User: The target is UPF0146 protein SAMN04489842_3401 from Halobacteria, or possibly one domain of it.

Target sequence: MSHSRRNFDAMIDYLLAYDRVVELGIGRRTDLAAELARNGVSVTATDVHSREVPDGVAFVEDDVVDPDPSVYADADAVYARNLPPELHRPALSVARDADADLLFTTLGGDQPVIPVERKTVREGTLYVANSG

Starting minibinder: MSSFDYLSEEDLRKIRRAFRAYYASEAGGPVPSEEEREARSALVAYLRERYYPDGKDGEDFSEEEIEEYIEIRALYLFKLLKSEYANQ

The two are predicted to dock like this:
Amino acid sequence: MSHSRRNFDAMIDYLLAYDRVVELGIGRRTDLAAELARNGVSVTATDVHSREVPDGVAFVEDDVVDPDPSVYADADAVYARNLPPELHRPALSVARDADADLLFTTLGGDQPVIPVERKTVREGTLYVANSG
Amino acid sequence: MSSFDYLSEEDLRKIRRAFRAYYASEAGGPVPSEEEREARSALVAYLRERYYPDGKDGEDFSEEEIEEYIEIRALYLFKLLKSEYANQ
């Protein structure tokens, strides 16, 4: 059953505080970006593959390991669902270069490899690295 | 500090071996593409067995979702190693 649906709800609550956000690796799960956009948040979704995204969401093909800085320049936050450990440090780097917070969840028992604050949400953990 | 300090020495050694076959192909070396495909397949199989065996992580992911996640991990491990080499 929906093991991350409740993390979705709590992640929305934290992300609604921002004006401009970038999603890393949107993949096939567009529900979070769509809901943020419906609530007036400026959302840019990224992925290394071309993806269709909901109305109201911008899409840019970008690789967080070799990023185009202009994608992130005006972001208040960068976020990701099920962020692979290999991407924790690159994600933090693009967020900090943009003076943006980083918010993410992990798959299974994967642990953060960067300094984070942990937010206990309904059935999981949201990790936050503030811009400082 | 290594970009890969979260991996055991054994895991990193196996990953670097697979990457060398891949990197030689990217650099125009005489590595056949079949060997590159086998190295990638071996890495994917290794990651699945080592980190996501038979649903032990307690997640309700379909087999397809797990395979896609592992492929993404393998892709980024190679990208990070390639970047590391380019900066030496």

All structures and binding outcomes here are computer predictions rather than measurements.

The first mutant is S3->E + Y6->L + E59->A + D60->V. Binder Y6 lies against target P85, E86 and V113 and hydrogen-bonds to E86, while the others only graze the target. What happens?

Advisor: It is predicted to bind far worse. The binder shifts, L6 has no lasting contact, and D5 loses its salt bridge to target R89. E3 reaches target E86 and V60 makes a backbone hydrogen bond to target H3, but these apparently cannot compensate.

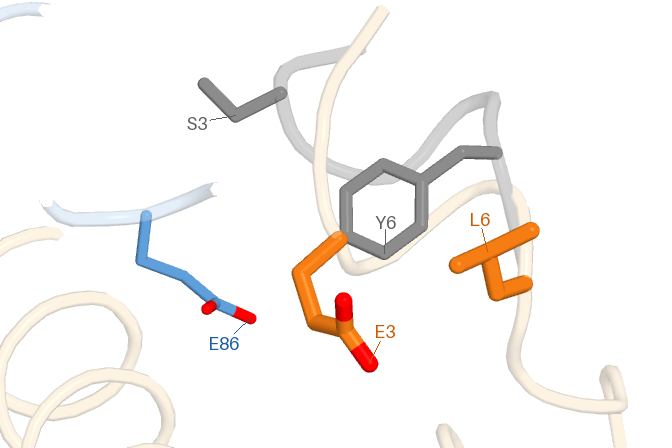
Y6->L and S3->E near target E86, with old side chains gray, new ones orange and target residues blue. These views use one predicted model apiece and draw its polar contacts as dashes; the text goes by what most predictions agree on, which may be fewer bonds.

User: What about D5->P + F61->H + L77->H + K79->Y? D5 and K79 form salt bridges with target R89 and D63, while F61 and L77 touch target L107 and E86.

Advisor: Predicted affinity falls sharply, and no reliable binding arrangement emerges. Removing those charge pairs may contribute, but the mutations cannot be judged separately.

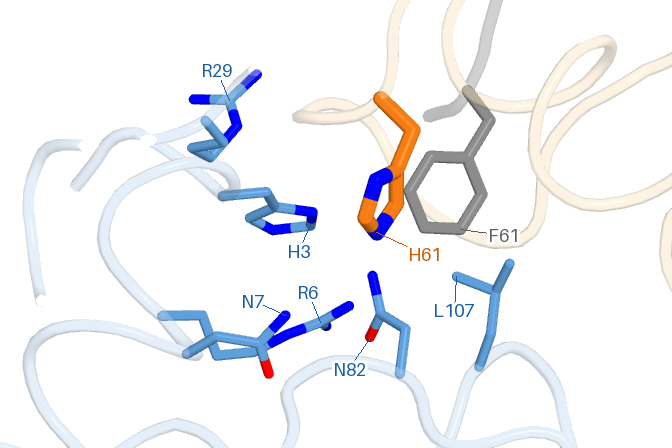
F61->H near target H3, N82 and L107.

User: Next is E64->W + E68->Y + I72->F + L77->H. Both glutamates pair with target R28, I72 brushes target P84, and L77 meets target E86.

Advisor: Computed binding goes down steeply, leaving the binder's position uncertain. Aromatic rings cannot replace the salt bridges and may crowd this face of the third helix.

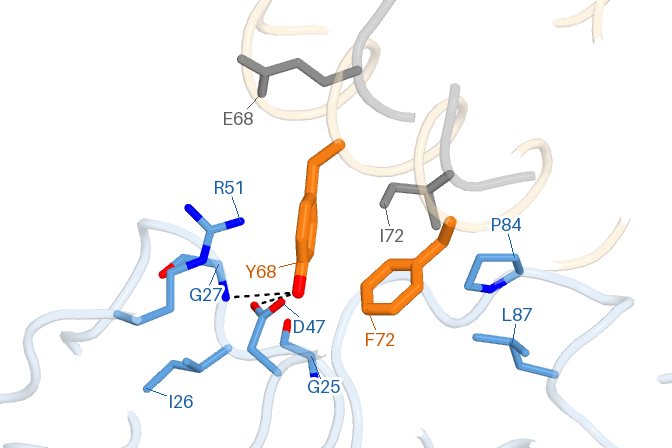
I72->F and E68->Y near target G27, R51 and P84.

User: And S2->L + Y6->F + F61->L + Y69->Q? S2 skims target R89, and Y6 and F61 sit as before. Y69 rests against target N82, P84 and L107 and hydrogen-bonds to D110.

Advisor: This is predicted to impair binding. F6 keeps its packing without the hydrogen bond, L61 touches target H3 and L107, and L2 has no stable partner. Q69 hardly reaches the target, so losing that ring is a plausible, though unisolated, cause.

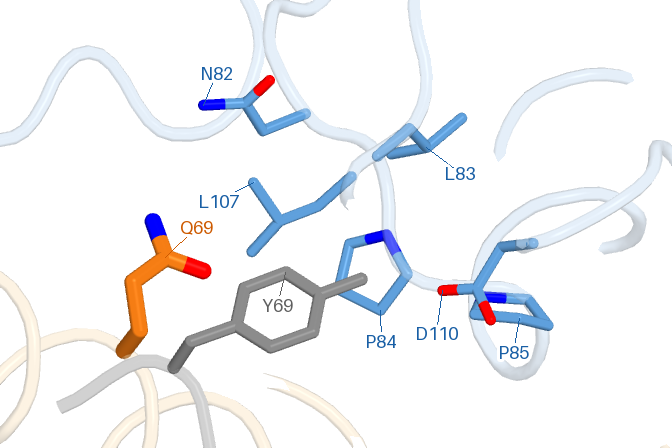
Y69->Q near target N82, P84, L107 and D110.

User: How does E9->V + E59->H + F61->Y + L80->R fare? E9 has no regular contact, E59 grazes target H3 and L107, F61 touches L107, and L80 lies against target V65 and E86.

Advisor: Predicted affinity rises, and this becomes the template. Y61 contacts target H3 and L107, and R80 hydrogen-bonds to the backbone of target E86. The binder shifts, bringing Y51 against target L107, G108 and D110, although E68 loses its salt bridge. V9 and H59 make no lasting contact, so positions 61 and 80 are likelier contributors.

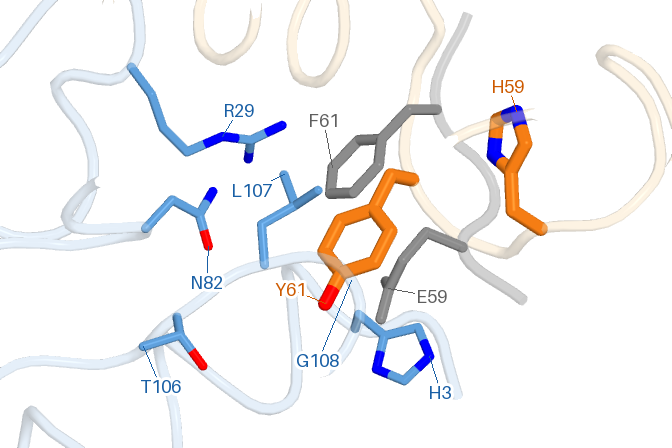
F61->Y and E59->H near target H3, L107 and G108.

User: In this template, I72 in the third helix sits against target P84. What does I72->P do?

Advisor: The mutant is predicted to bind much worse, with no dependable placement. Proline lacks the backbone NH a helix needs, so it probably distorts this one.

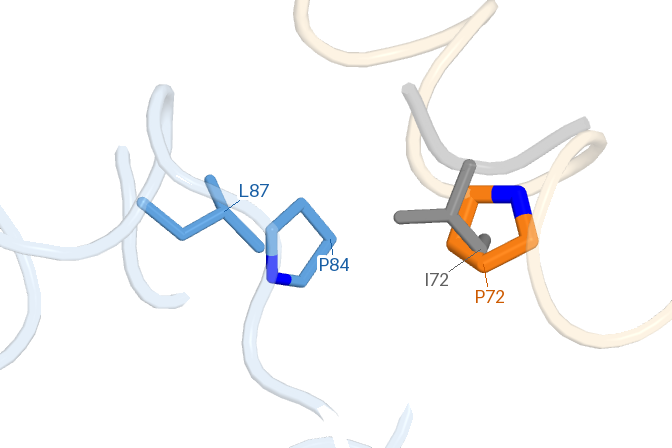
I72->P near target P84 and L87.

User: What about R80->Y? The arginine leans on target E86 and hydrogen-bonds to its backbone.

Advisor: Computed binding is essentially unchanged, so the template keeps R80. Y80 preserves the hydrogen bond and adds contact with target V65, suggesting that a long donor matters more here than charge. Elsewhere, E68 regains its salt bridge while Y51 loses its contacts.

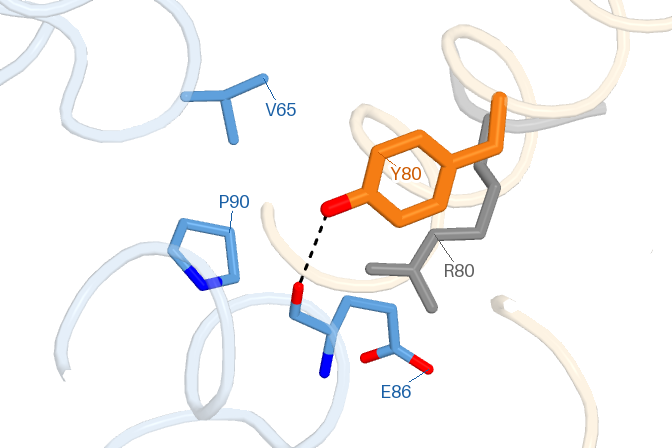
R80->Y near target V65, E86 and P90.

User: And M1->S, at the binder's N-terminus, where methionine has no persistent target contact?

Advisor: It is predicted to improve binding and joins the template. Serine makes no lasting contact either, and Y51 stops touching target L107, so the contacts do not explain the gain.

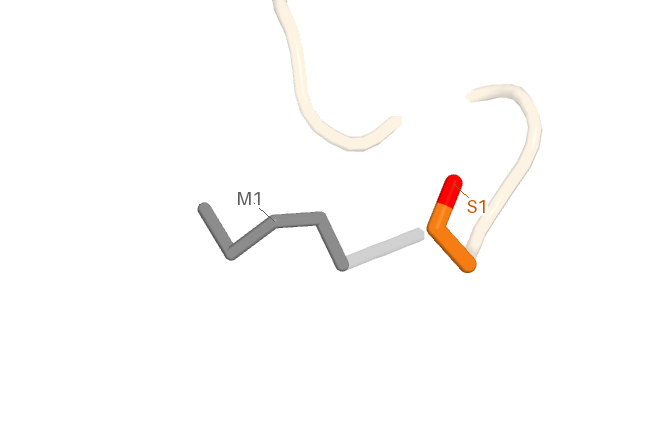
M1->S, with no target residue close enough to draw.

User: K79 forms a salt bridge with target D63. How does K79->Y alone do?

Advisor: Predicted affinity falls. Y79 finds no stable partner, which suggests that the acidic D63 is better matched by a positive charge.

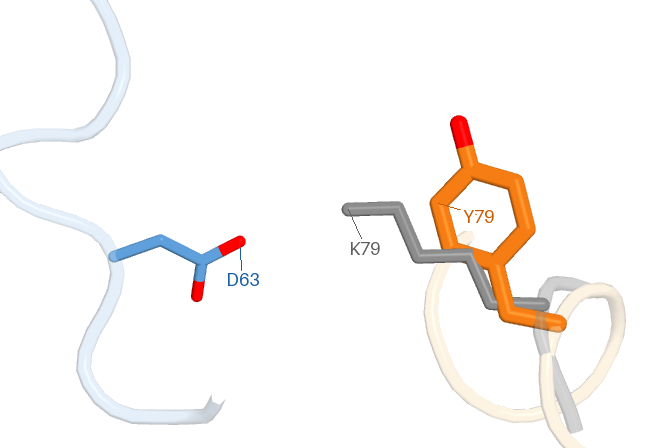
K79->Y near target D63.

User: Consider D5->E + E64->N + E65->Q + I72->R. D5 and E64 pair with target R89 and R28. E65 touches target S4 and hydrogen-bonds to N82, and I72 meets target P84.

Advisor: These are predicted to impair binding severely, and no convincing complex forms. Removing acids near the target's arginines while placing a charge against its proline could both hurt.

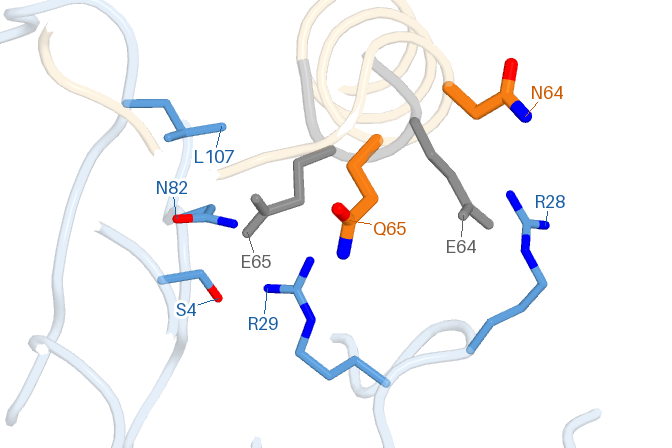
E65->Q and E64->N, laid onto the template's pose near target S4, R28, R29 and N82.

User: What of D5->L + Y6->L + Y61->R + Y69->E? D5 pairs with target R89, and Y6 covers target P85, E86 and V113. Y61 touches target H3, L107 and G108, while Y69 spans target N82, P84, L107 and D110, hydrogen-bonding to D110 and the L107 backbone.

Advisor: Computed binding drops heavily, with no trustworthy arrangement. The tyrosines' broad packing surfaces disappear, and E69 might repel target D110, though no single cause is isolated.

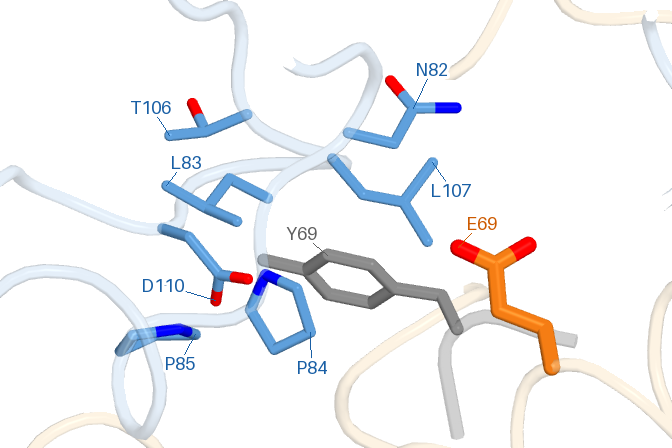
Y69->E near target N82, P84, L107 and D110.

User: R73 lies along target P84, P85 and E86, with salt bridges to E86 and D110. What about R73->N?

Advisor: That change alone is predicted to bind far worse, leaving the placement unresolved. Short, neutral asparagine presumably cannot bridge those acids or cover the prolines.

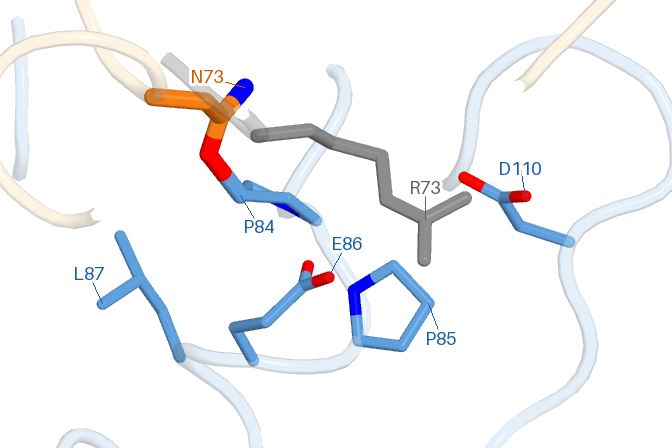
R73->N near target P84, P85, E86 and D110.

User: And D60->E? This loop aspartate pairs with target R6, and its backbone hydrogen-bonds to that of target H3.

Advisor: Predicted affinity goes down. E60 keeps the salt bridge but loses the backbone bond, while binder R50 and Y51 let go of target D110. The longer side chain may displace the loop.

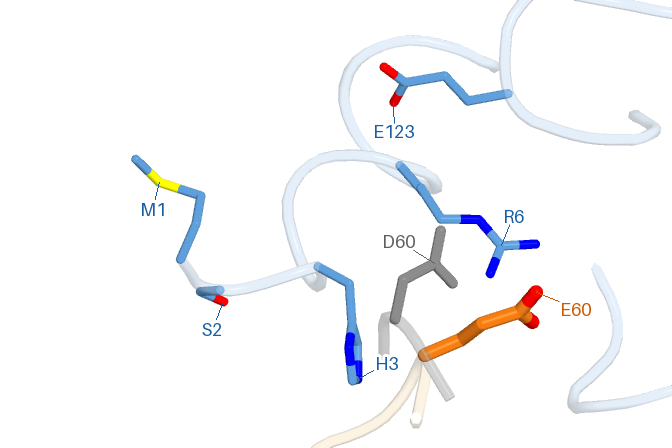
D60->E near target H3 and R6.

User: How about E65->D, where the glutamate touches target S4 and hydrogen-bonds to N82?

Advisor: It is predicted to bind worse. D65 pairs with target R29 instead, perhaps being too short to reach N82. Binder Y52 also replaces R50 and Y51 at target D110.

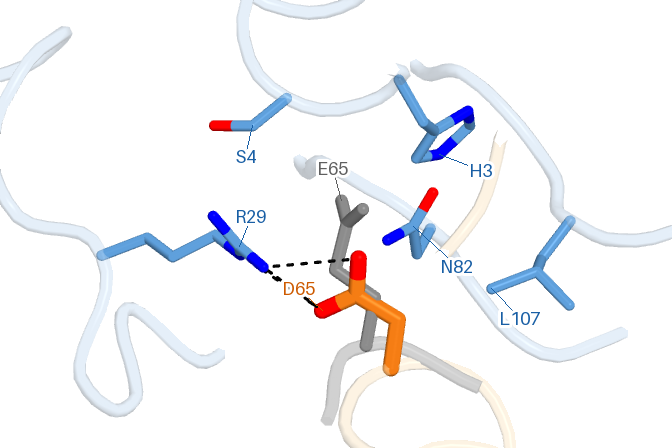
E65->D near target S4, R29 and N82.

User: Y76 hydrogen-bonds to target D63 and nestles against V65, E86 and L87. What does Y76->P do?

Advisor: Computed binding plunges, and the binder has no clear position. Proline removes the ring and hydroxyl and probably also kinks the helix.

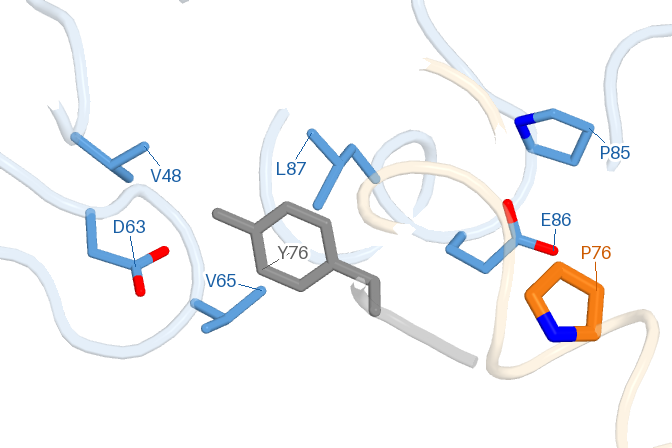
Y76->P, laid onto the template's pose near target D63, V65, E86 and L87.

User: Next is Y51->L + E65->S + I66->V + R73->V. Y51 contacts target G108 and D110, E65 bonds to target N82, I66 touches target L107, and R73 bridges target E86 and D110.

Advisor: Predicted affinity falls a long way. L51 moves to target L107 and G109, S65 and V66 largely lose contact, and Y69 loosens. V73 still touches target P84 and E86 but cannot form salt bridges, a likely cost given the asparagine result.

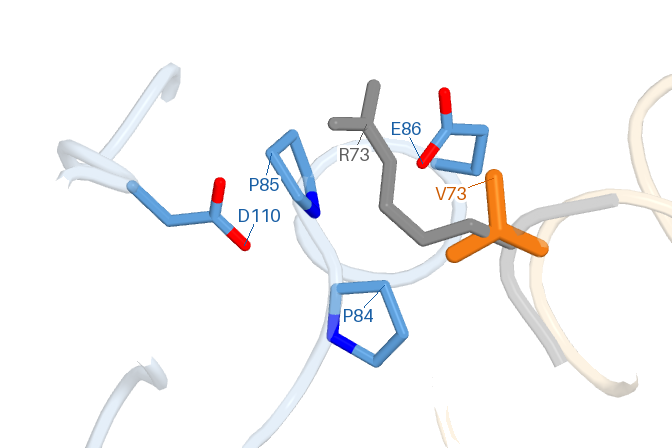
R73->V near target P84, P85, E86 and D110.

User: E68 only brushes target G27, R28 and R51. What happens with E68->Q?

Advisor: The mutation is predicted to impair binding. Q68 makes no lasting contact, and binder Y52 again replaces R50 and Y51 at target D110. The negative charge may attract the nearby target arginines even without a steady salt bridge.

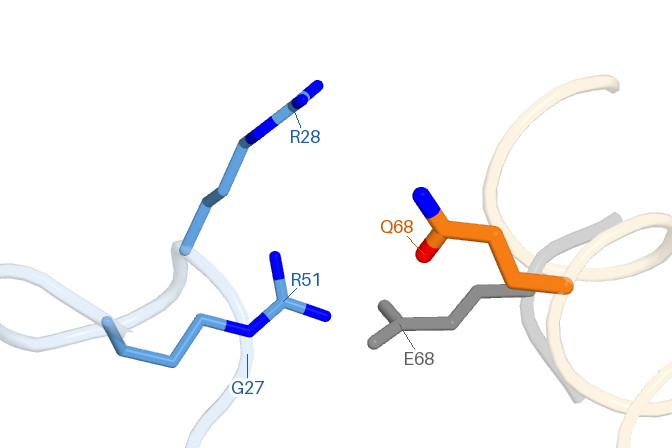
E68->Q near target G27, R28 and R51.

User: What about R80->L, restoring the starting residue where arginine bonds to the backbone of target E86?

Advisor: Computed binding goes down. L80 still touches E86 but cannot donate that hydrogen bond. Since arginine and tyrosine both make it and fare alike, the bond probably matters.

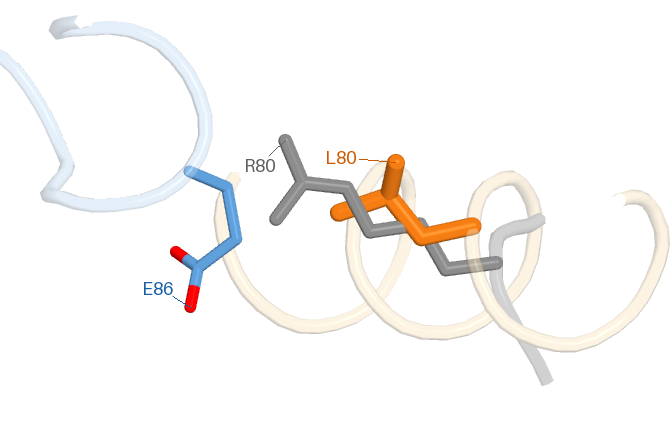
R80->L near target E86.

User: And Y51->W + D60->G + I66->T + K79->R? Y51 hydrogen-bonds to target D110, D60 holds target H3 and R6, I66 touches target L107, and K79 pairs with target D63.

Advisor: This mutant is predicted to bind much worse. R79 keeps the salt bridge, but W51 disengages, G60 and T66 make only glancing contact, and Y69 loses its bond to the target L107 backbone. These losses probably add up.

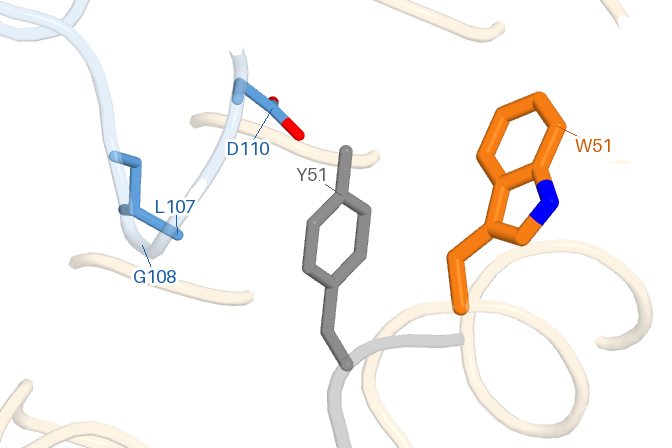
Y51->W near target L107, G108 and D110.

User: Which design comes out best overall, and what does this target want?

Advisor: The best carries M1->S + E9->V + E59->H + F61->Y + L80->R. It is predicted to bind far better than the start, with a confidently modelled interface.

Final sequence: SSSFDYLSVEDLRKIRRAFRAYYASEAGGPVPSEEEREARSALVAYLRERYYPDGKDGHDYSEEEIEEYIEIRALYLFKRLKSEYANQ

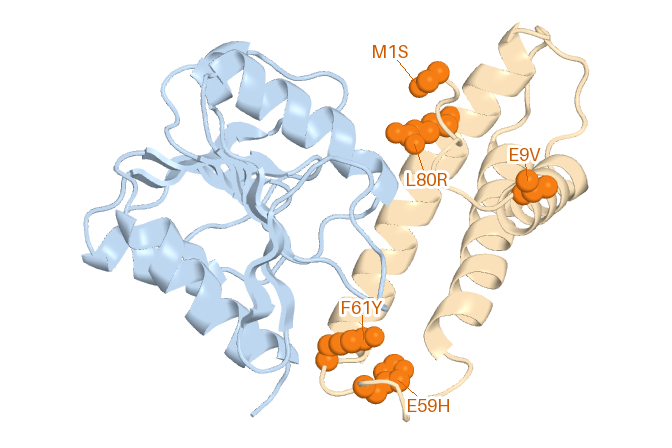
The final complex, with the target pale blue, the binder pale orange and side chains that differ from the start as orange spheres.

The predictions favor an unbroken third helix laid across the target's P84 to L87 stretch. On the binder, they favor R73 between target E86 and D110, a positive charge at 79 facing target D63, and a long hydrogen-bond donor, arginine or tyrosine, at 80. Binder Y69 and Y76 supply both packing and hydrogen bonds, supported by Y6, Y51, Y61 and the nonpolar I66 and I72, though most of these are tested only in combination.

Toward the target's basic patches, the predictions favor binder acids at 5, 60, 64, 65 and 68. Length counts too, with aspartate preferred at 60 and glutamate at 65. They disfavor prolines in the third helix, neutralizing the interface charges, and replacing the contacting tyrosines with smaller side chains.